# Editing an antibody Fv against RuvA

The target was the Holliday junction branch migration complex subunit RuvA from Salinibacter ruber.

Target sequence: MIDYVSGTLVDKTTDSALVDVNGLGYRVHVPTSTYKRLPDTDEEVTLHTYHYLREDDESLYGFATKAERTVFETMTGVSRVGPKLALSALSAMTPTELRDHVMEGDKSRLTQISGVGTKTADRLIVELRDRLADLDVLEDTSPLSGGSDARAEARADALEALTELGLSKADAERSIRQVLRDNAGIQSADELVRRALKADQE

Starting Fv, numbered sequentially along each chain: VH: QVQLQESGPGLVRPSQTLSLTCTVSGYSISSGYYWSWVRQPPGRGLEWIGYIYYSGSTTYNPSLKSRVTMLRDTSKNQFSLRLSSVTAADTAVYYCARDSYSYGSGSYYNPFDYWGQGSLVTVSS VL: DIQMTQSPSSLSASVGDRVTITCRASQSISSYLNWYQQKPGKAPKLLIYAASSLQSGVPSRFSGSGSGTDFTFTISSLQPEDIATYYCQQSYDTPLTFGQGTKVEIK

Structure prediction before any mutation:
């Protein structure tokens, strides 16, 4: 199983990336959300991957975040949900948005996904509700390039601190995400907590 | 082998309720799929009436929704159609059908892969 | 409601001819289009699903193409047993809807 690919981005289209790994070219199918985060060609990139097999069809899917890969894997692991539907969902909304719409039964929002009509939206709500409930959606939103474990640790520590201070997990995640969206360079848990508490009050 | 068969009265009087039953063999109706009713007036095209999902939830054609009820009896592996307040316009061959999950191009699609033989219901005084 | 319009309403052709039927949706249905054959007195039979995928056991002279709003069904070499009415049907959104049908006859 190929868990990730890391190498030079040789080519990109709106739905694929060609990554050169020491002379091996991996064509990786990506959702639009991952395409938008790809660096320029000739730059280094790392994608979280899922190796999909069906009837001698072998395809490699790639994602900017582990949450996106988890959504894809969860969706395609459900009977009657294929990779095309899973990519369409990730191209239209974030993992958090998808989880929330499925949990709330928001059919009108799900039908905004390309290729998803009323019947498919109803199926997504019925089949995915319990499987997406535990999704961890706190992720780095910076461009796809070599990242620092220090930022991941700071975010995890900030999340724990905010929940200990009384915020719900969802509110803490939202506040941290907003702070990092506005200030991507923060690597201190204390600074994340301080700014997240101020943002939550507003 | 999956088989569907319609049963019920072939003649119904105006203003009464049309009742049909589809008996399914070779697959449990509570284990998967959508189970549909489709009708065809003599010499005319096909009209979808509604389906019942394997979970028990129903969806009806809005043009008929006020008059349609679909139910299932999982112990007999049957699903049924009731159409109230019928008129001559409801005269048709009634089919039950299974909405399959057919894989293609990275997605699942829902064709009607198995059909009953059809039951003519005439609404007449 | 998504309206499905078939063309032509009927046609006559000789054995061996190529037959083409079109189906237009009133809005995009992606590839959620199915084709059925109905012989007189019989239930419809699925031929093609997902616009272009041939159902198991269906002869290869039948084919389909298209996506979005415009779809085509083709019989590459008409056979006597292909006398029937052909229907397109969308499975994208409820109510599920059919085209009005195309009656195919042999000259």
């Amino acid at each position: 199983m190929i868990d990730y690919v890391s190498g030079t981005l040789v080519d990109k289209t709106t739905d694929s990336a060609l990554v050169d790994v020491n002379g091996l070219g991996y064509r990786v199918h990506v959702p639009t959300s991952t395409y938008k985060r790809l660096p320029d060609t000739d730059e280094e990139v790392t994608l979280h991957t899922y190796h999909y097999l069906r009837e001698d069809d072998e395809s490699l899917y790639g994602f900017a975040t582990k949450a996106e890969r988890t959504v894809f894997e969860t969706m395609t692991g459900v009977s009657r949900v294929g990779p095309k539907l899973a990519l369409s969902a990730l191209s239209a909304m974030t993992p958090t948005e998808l989880r929330d719409h499925v949990m709330e039964g928001d059919k009108s929002r799900l039908t905004q996904i390309s290729g998803v009509g009323t019947k498919t939206a109803d199926r997504l709500i019925v089949e995915l509700r319990d499987r997406l409930a535990d999704l961890d959606v706190l992720e780095d939103t910076s461009p796809l390039s070599g990242g620092s474990d220090a930022r991941a640790e700071a975010r995890a520590d900030a999340l724990e601190a905010l929940t200990e201070l009384g915020l719900s997990k969802a509110d803490a995640e939202r506040s941290i995400r907003q702070v990092l969206r506005d200030n991507a360079g923060i690597q201190s848990a204390d600074e994340l907590v301080r700014r997240a508490l101020k943002a939550d009050q507003e | 082998q999956v088989q569907l068969q319609e049963s019920g009265p072939g003649l119904v009087r105006p203003s009464q309720t049309l009742s049909l039953t589809c008996t399914v063999s070779g697959y449990s109706i509570s284990s998967g799929y959508y189970w549909s009713w489709v009708r065809q007036p003599p010499g005319r095209g096909l009209e979808w009436i509604g389906y019942i999902y394997y979970s028990g939830s129903t969806t009806y054609n809005p043009s008929l929704k006020s008059r349609v009820t679909m139910l299932r009896d999982t112990s007999k592996n049957q699903f049924s159609l009731r159409l109230s307040s019928v008129t001559a316009a409801d005269t048709a061959v009634y089919y039950c059908a299974r909405d399959s999950y057919s894989y293609g191009s990275g997605s699942y699609y829902n064709p009607f892969d198995y059909w009953g033989q059809g039951s003519l219901v005439t609404v007449s005084s | 409601d998504i309206q499905m319009t078939q063309s032509p309403s009927s046609l006559s052709a000789s054995v061996g001819d190529r037959v083409t039927i079109t189906c237009r949706a009133s809005q995009s249905i992606s590839s959620y289009l199915n084709w059925y054959q109905q012989k007189p007195g019989k239930a419809p039979k699925l031929l093609i699903y997902a616009a272009s995928s041939l159902q198991s056991g269906v002869p290869s002279r039948f084919s389909g193409s298209g996506s979005g709003t415009d779809f085509t069904f083709t019989i590459s070499s008409l056979q006597p047993e292909d006398i029937a009415t052909y229907y397109c049907q969308q499975s994208y959104d409820t109510p599920l809807t059919f085209g009005q049908g195309t009656k195919v006859e042999i000259k």

All structures here were modelled, so every effect on binding is a prediction rather than a measurement.

## Trial 1

Heavy Y33D and S102D, computed against the starting design, were flat for binding. The Fv had no reliable placement on RuvA with or without these carboxylates in CDR-H1 and CDR-H3, leaving no contacts to interpret. The start remained the parent.

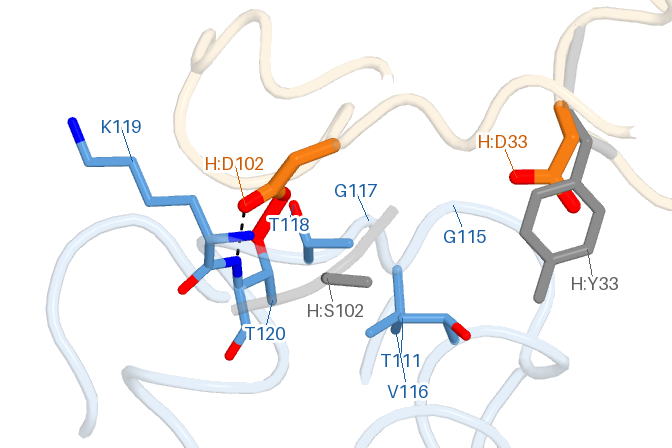
Heavy Y33D and S102D near target Gly115 to Thr120, with the parent overlaid on the new pose, old side chains gray, new ones orange and target residues blue. Dashes in these pictures mark polar contacts in a single prediction; the discussion ignores those that don't recur across predictions.

## Trial 2

Checked in silico, heavy Y53R and D99Y looked like a wash. Adding a positive charge to CDR-H2 and removing a negative one from CDR-H3 left the docking just as uncertain, and neither edit was kept.

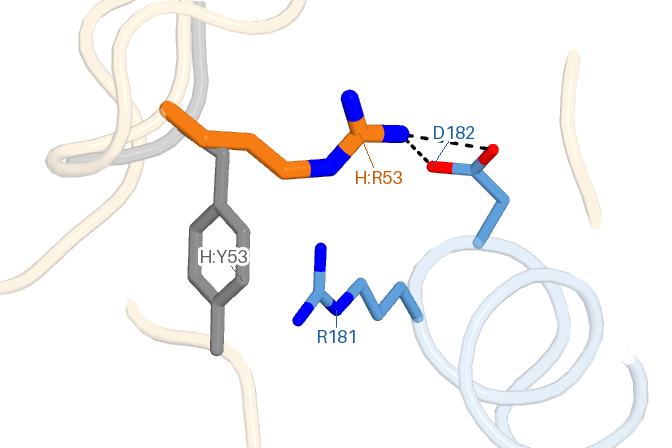
Heavy Y53R with target Arg181 and Asp182, the parent overlaid on the new pose.

## Trial 3

With heavy T59D, S102T and S107D, predicted association was strongly favored over the parent. The Fv now took up a defined pose. In CDR-H3, heavy Asp107 lay against target Lys84 and hydrogen-bonded to the backbone of target Leu85, a natural setting for a carboxylate. Heavy Thr102 made no lasting contact, while heavy Asp59 in CDR-H2 sat uncomfortably near the like charge of target Asp122.

Heavy Asp107 was a plausible source of the gain, but it was never tested alone. All three edits passed into the new parent.

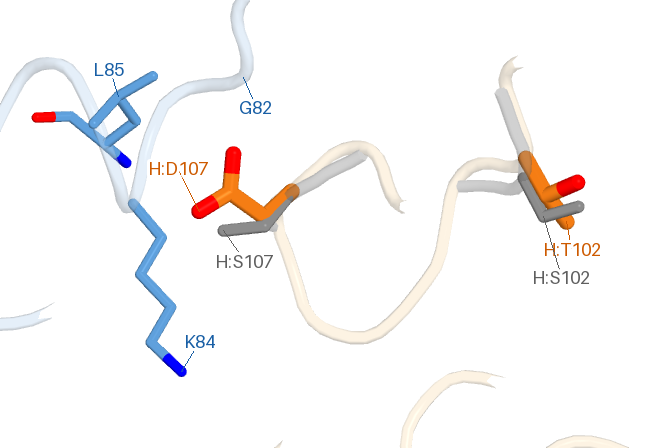
Heavy S107D and S102T with target Gly82, Lys84 and Leu85.

## Trial 4

The Fv was modified through heavy Y51W, heavy N110Q and light D93L, and its predicted affinity fell sharply. It could no longer be placed reliably. In the parent, heavy Tyr51 and Asn110 had both rested on target Lys119, hydrogen-bonding to target Asp122 and Arg123 respectively. Light Asp93 in CDR-L3 had bonded to the backbone and side chain of target Thr118.

A leucine side chain cannot make those bonds, and the larger heavy-chain residues may have crowded the lysine, though the blame could not be apportioned. The parent stayed.

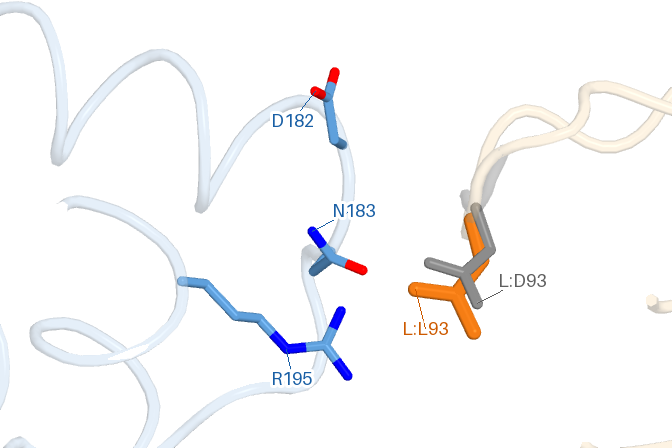
Light D93L with target Asp182, Asn183 and Arg195, the parent overlaid on the new pose.

## Trial 5

Heavy N110E, computed against the parent, was negative for binding. The glutamate traded the asparagine's neutral contacts for salt bridges to target Lys119 and Arg123, and heavy Ser57 and Asp59 picked up contacts too. However, heavy Tyr53, Tyr54 and Ser55 in CDR-H2 lost contacts with target Val126 and Glu127. That loss may have outweighed the charge pairing, and the edit was set aside.

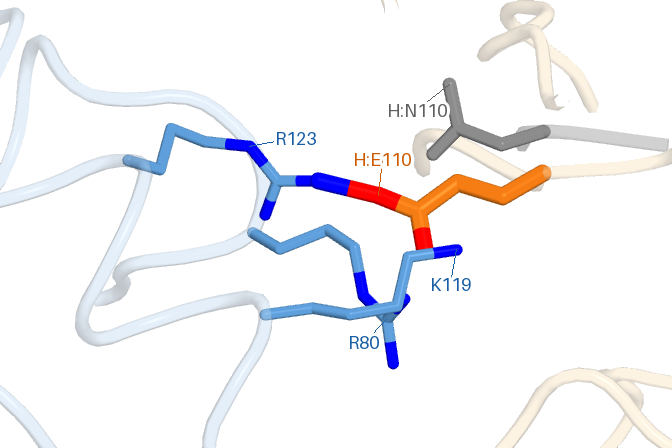
Heavy N110E with target Arg80, Lys119 and Arg123, the parent overlaid on the new pose.

## Trial 6

In silico, heavy D59T, T102Y and N110E looked like an upgrade. Heavy Glu110 again bridged target Lys119 and Arg123, this time without the CDR-H2 losses. Heavy Thr59 only grazed target Asp122, removing the close pairing of two acids, and heavy Tyr102, like the threonine before it, found no regular partner.

Since the glutamate had hurt alone, one or both companions made the difference. Relief of repulsion was the simpler reading, though unproven. This design became the parent.

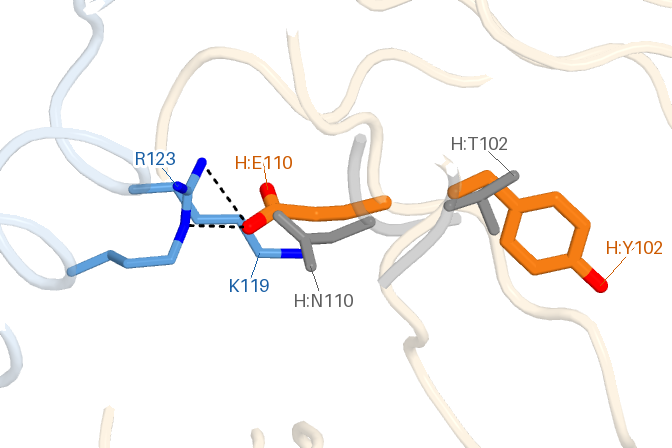
Heavy N110E and T102Y with target Lys119 and Arg123.

## Trial 7

For the Fv carrying light S91Y and L96Y, modelled association was heavily disfavored relative to the parent. Both original CDR-L3 residues had just brushed target Lys119, and with tyrosines there the complex lost its defined pose. Perhaps there was too little room beside the lysine for the rings. Both edits were dropped.

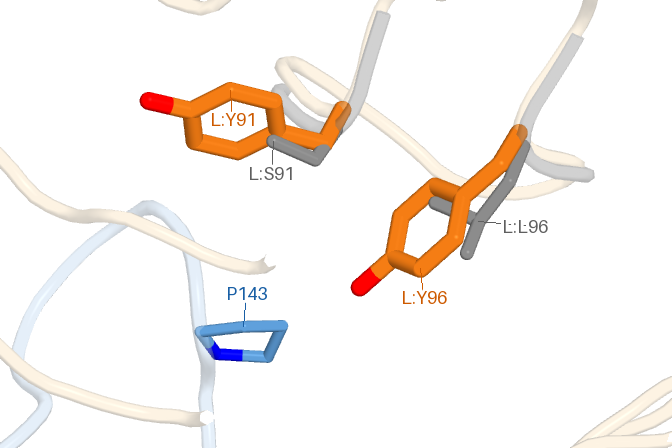
Light S91Y and L96Y with target Pro143, the parent overlaid on the new pose.

## Trial 8

With heavy Y54N, predicted affinity probably fell. The tyrosine had leaned on target Arg80 and hydrogen-bonded to target Glu127, whereas the shorter asparagine held neither. The pose moved: heavy Gly32 and Tyr34 gained contacts with target Arg80, but heavy Tyr53 let go of target Val126 and Glu127, and heavy Asp107 came off target Lys84. The ring's reach seemed to help seat CDR-H2, and the parent was retained.

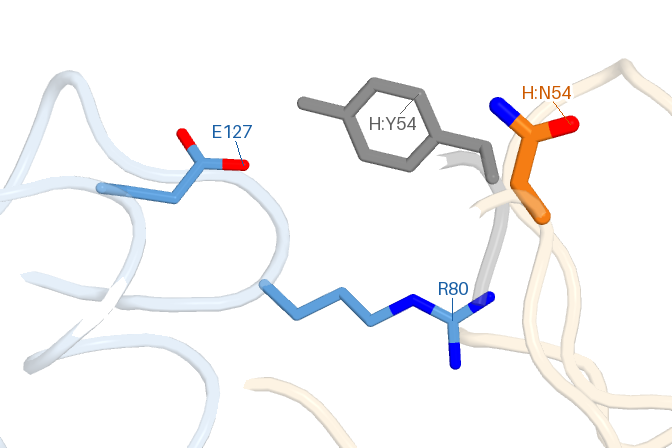
Heavy Y54N with target Arg80 and Glu127.

## Trial 9

Heavy G32D, heavy G104T and light S91D together computed as negative for binding. Neither glycine had engaged the target. Now heavy Asp32 formed a salt bridge with target Arg80, heavy Thr104 stayed free, and light Asp91 turned a glancing contact with target Lys119 into a salt bridge.

The Fv shifted, however, and despite new hydrogen bonds elsewhere, heavy Tyr103 lost its hold on target Arg54 and Asp57. That may have been the greater cost. The parent was unchanged.

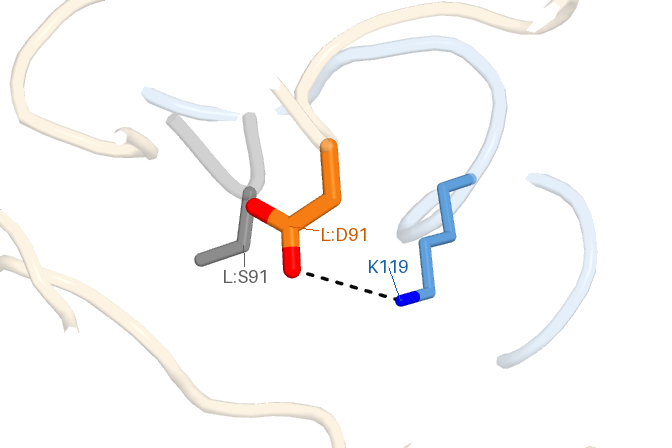
Light S91D with target Lys119.

## Trial 10

Checked in silico, heavy G32D and G104T looked like an improvement. Heavy Asp32 gave CDR-H1 the same salt bridge to target Arg80, now without displacing the Fv. Heavy Thr104 still had no steady partner, although an effect on loop shape could not be excluded. The pair was carried forward, and the comparison singled out light S91D as the liability in trial 9.

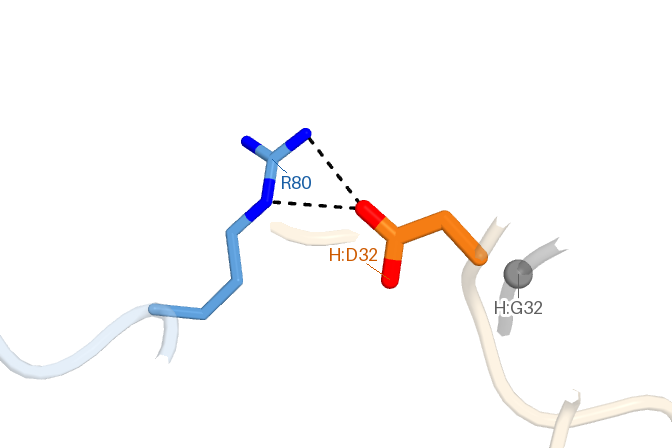
Heavy G32D with target Arg80.

## Trial 11

With heavy S100D and light S91D, predicted association was far weaker than the parent's. Where the serines had made little or no contact, heavy Asp100 paired with target Arg80 and light Asp91 with target Lys119. As in trial 9, though, the pose moved and heavy Tyr103 left target Arg54 and Asp57. The new salt bridges apparently could not pay for that rearrangement, and the pair was discarded.

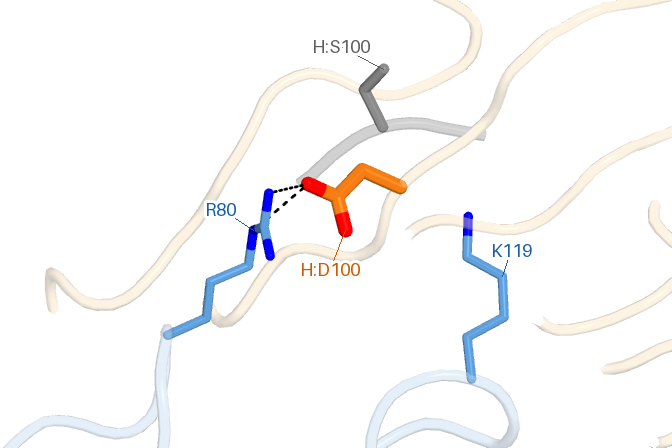
Heavy S100D with target Arg80 and Lys119, the parent overlaid on the new pose.

## Trial 12

The parent was modified through heavy D32G and S105K, and modelled affinity dropped steeply. Glycine gave up the salt bridge to target Arg80. Heavy Lys105 only skimmed target Lys84, as the serine had, but brought a like charge to it. Heavy Tyr34 and Tyr101 gained hydrogen bonds, while heavy Tyr53 and Tyr54 lost theirs to target Glu127.

Both edits made the Fv more positive against a basic surface, which plausibly explained the drop. Neither was kept.

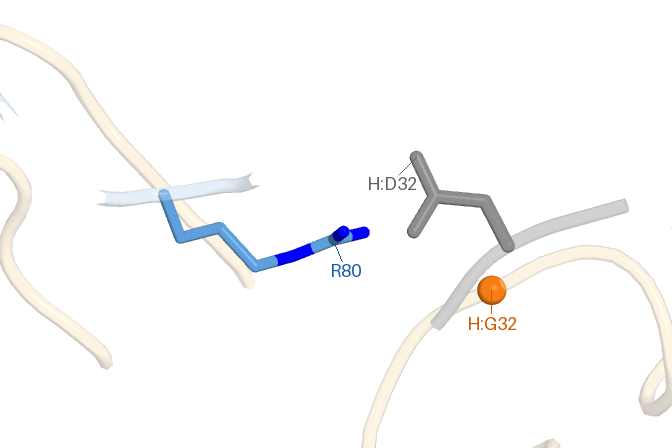
Heavy D32G with target Arg80.

## Trial 13

Heavy S100D, computed alone, was slightly positive for binding. Like the serine, the aspartate made no persistent contact. Heavy Asp99 switched its salt bridge from target Lys119 to Arg80, and heavy Glu110 gained a bridge to that arginine while losing its packing against the lysine. The small benefit therefore seemed indirect. This became the parent, and the contrast with trial 11 again implicated light S91D.

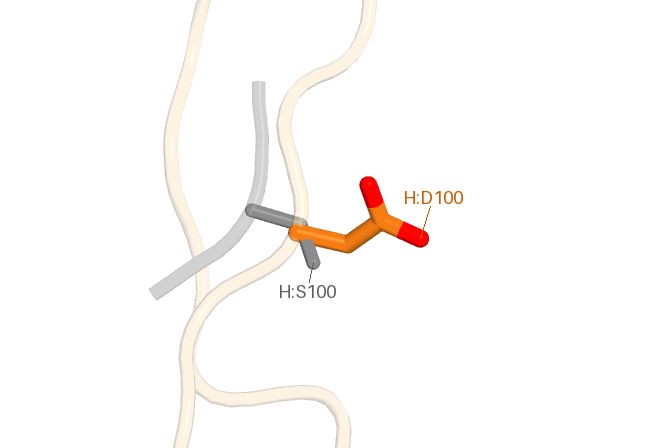
Heavy S100D, with no target residue near enough to draw.

## Trial 14

In silico, heavy P111A and Y114I looked like a probable downgrade. Neither CDR-H3 position engaged RuvA before or after. Heavy Asp99 swung back from target Arg80 to Lys119, and heavy Glu110 and light Asp93 gained contacts. Altered support for the loop was conceivable, but the contacts did not explain the result. The parent stood.

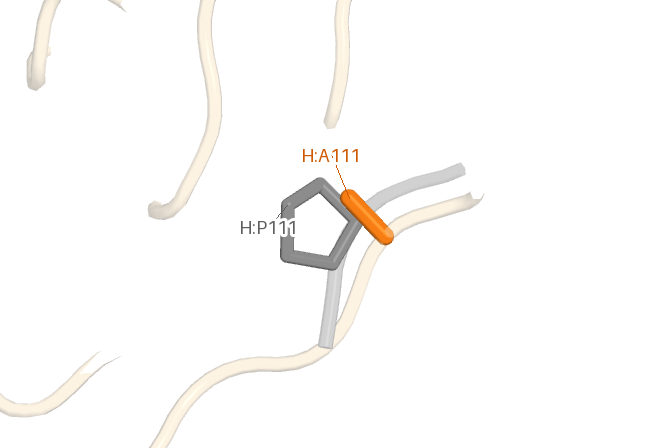
Heavy P111A, with no target residue near enough to draw.

## The resulting design

The best design came from trial 13. It carried heavy G32D, S100D, S102Y, G104T, S107D and N110E, and was predicted to bind far better than the start, through a confidently modelled interface.

Final Fv: VH: QVQLQESGPGLVRPSQTLSLTCTVSGYSISSDYYWSWVRQPPGRGLEWIGYIYYSGSTTYNPSLKSRVTMLRDTSKNQFSLRLSSVTAADTAVYYCARDDYYYTSGDYYEPFDYWGQGSLVTVSS VL: DIQMTQSPSSLSASVGDRVTITCRASQSISSYLNWYQQKPGKAPKLLIYAASSLQSGVPSRFSGSGSGTDFTFTISSLQPEDIATYYCQQSYDTPLTFGQGTKVEIK

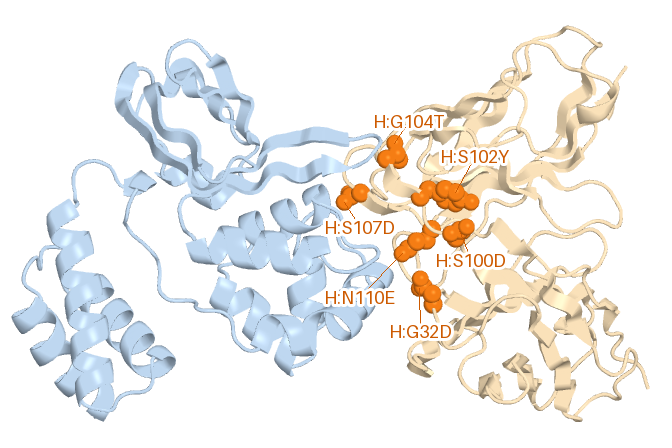
The whole final complex, with the target pale blue, the Fv pale orange and side chains that differ from the start as orange spheres.

## What this target wants

The predictions favored heavy-chain acids facing RuvA's basic residues: Asp32 and Asp99 at target Arg80, Glu110 among target Arg80, Lys119 and Arg123, and Asp107 at target Lys84 and the Leu85 backbone.

Around these, the modelled interface relied on tyrosines, which can both pack and hydrogen-bond. Heavy Tyr34 and Tyr51 lay on target Lys119, heavy Tyr53 and Tyr54 held target Glu127, heavy Tyr101 and Tyr108 covered target Arg80, and heavy Tyr103 reached target Arg54 and Asp57. Light Tyr92 lay along target Gly115 to Gly117, while the polar light Asp93 and Thr94 bonded to target Thr118.

The predictions argued against aspartate at light 91 and probably against shortening heavy Tyr54. On the weaker evidence of combined edits, they also disfavored bulky rings at light 91 and 96, an acid beside target Asp122, and added positive charge near target Lys84. Above all, they favored new salt bridges only when the tyrosine contacts of CDR-H2 and CDR-H3 survived.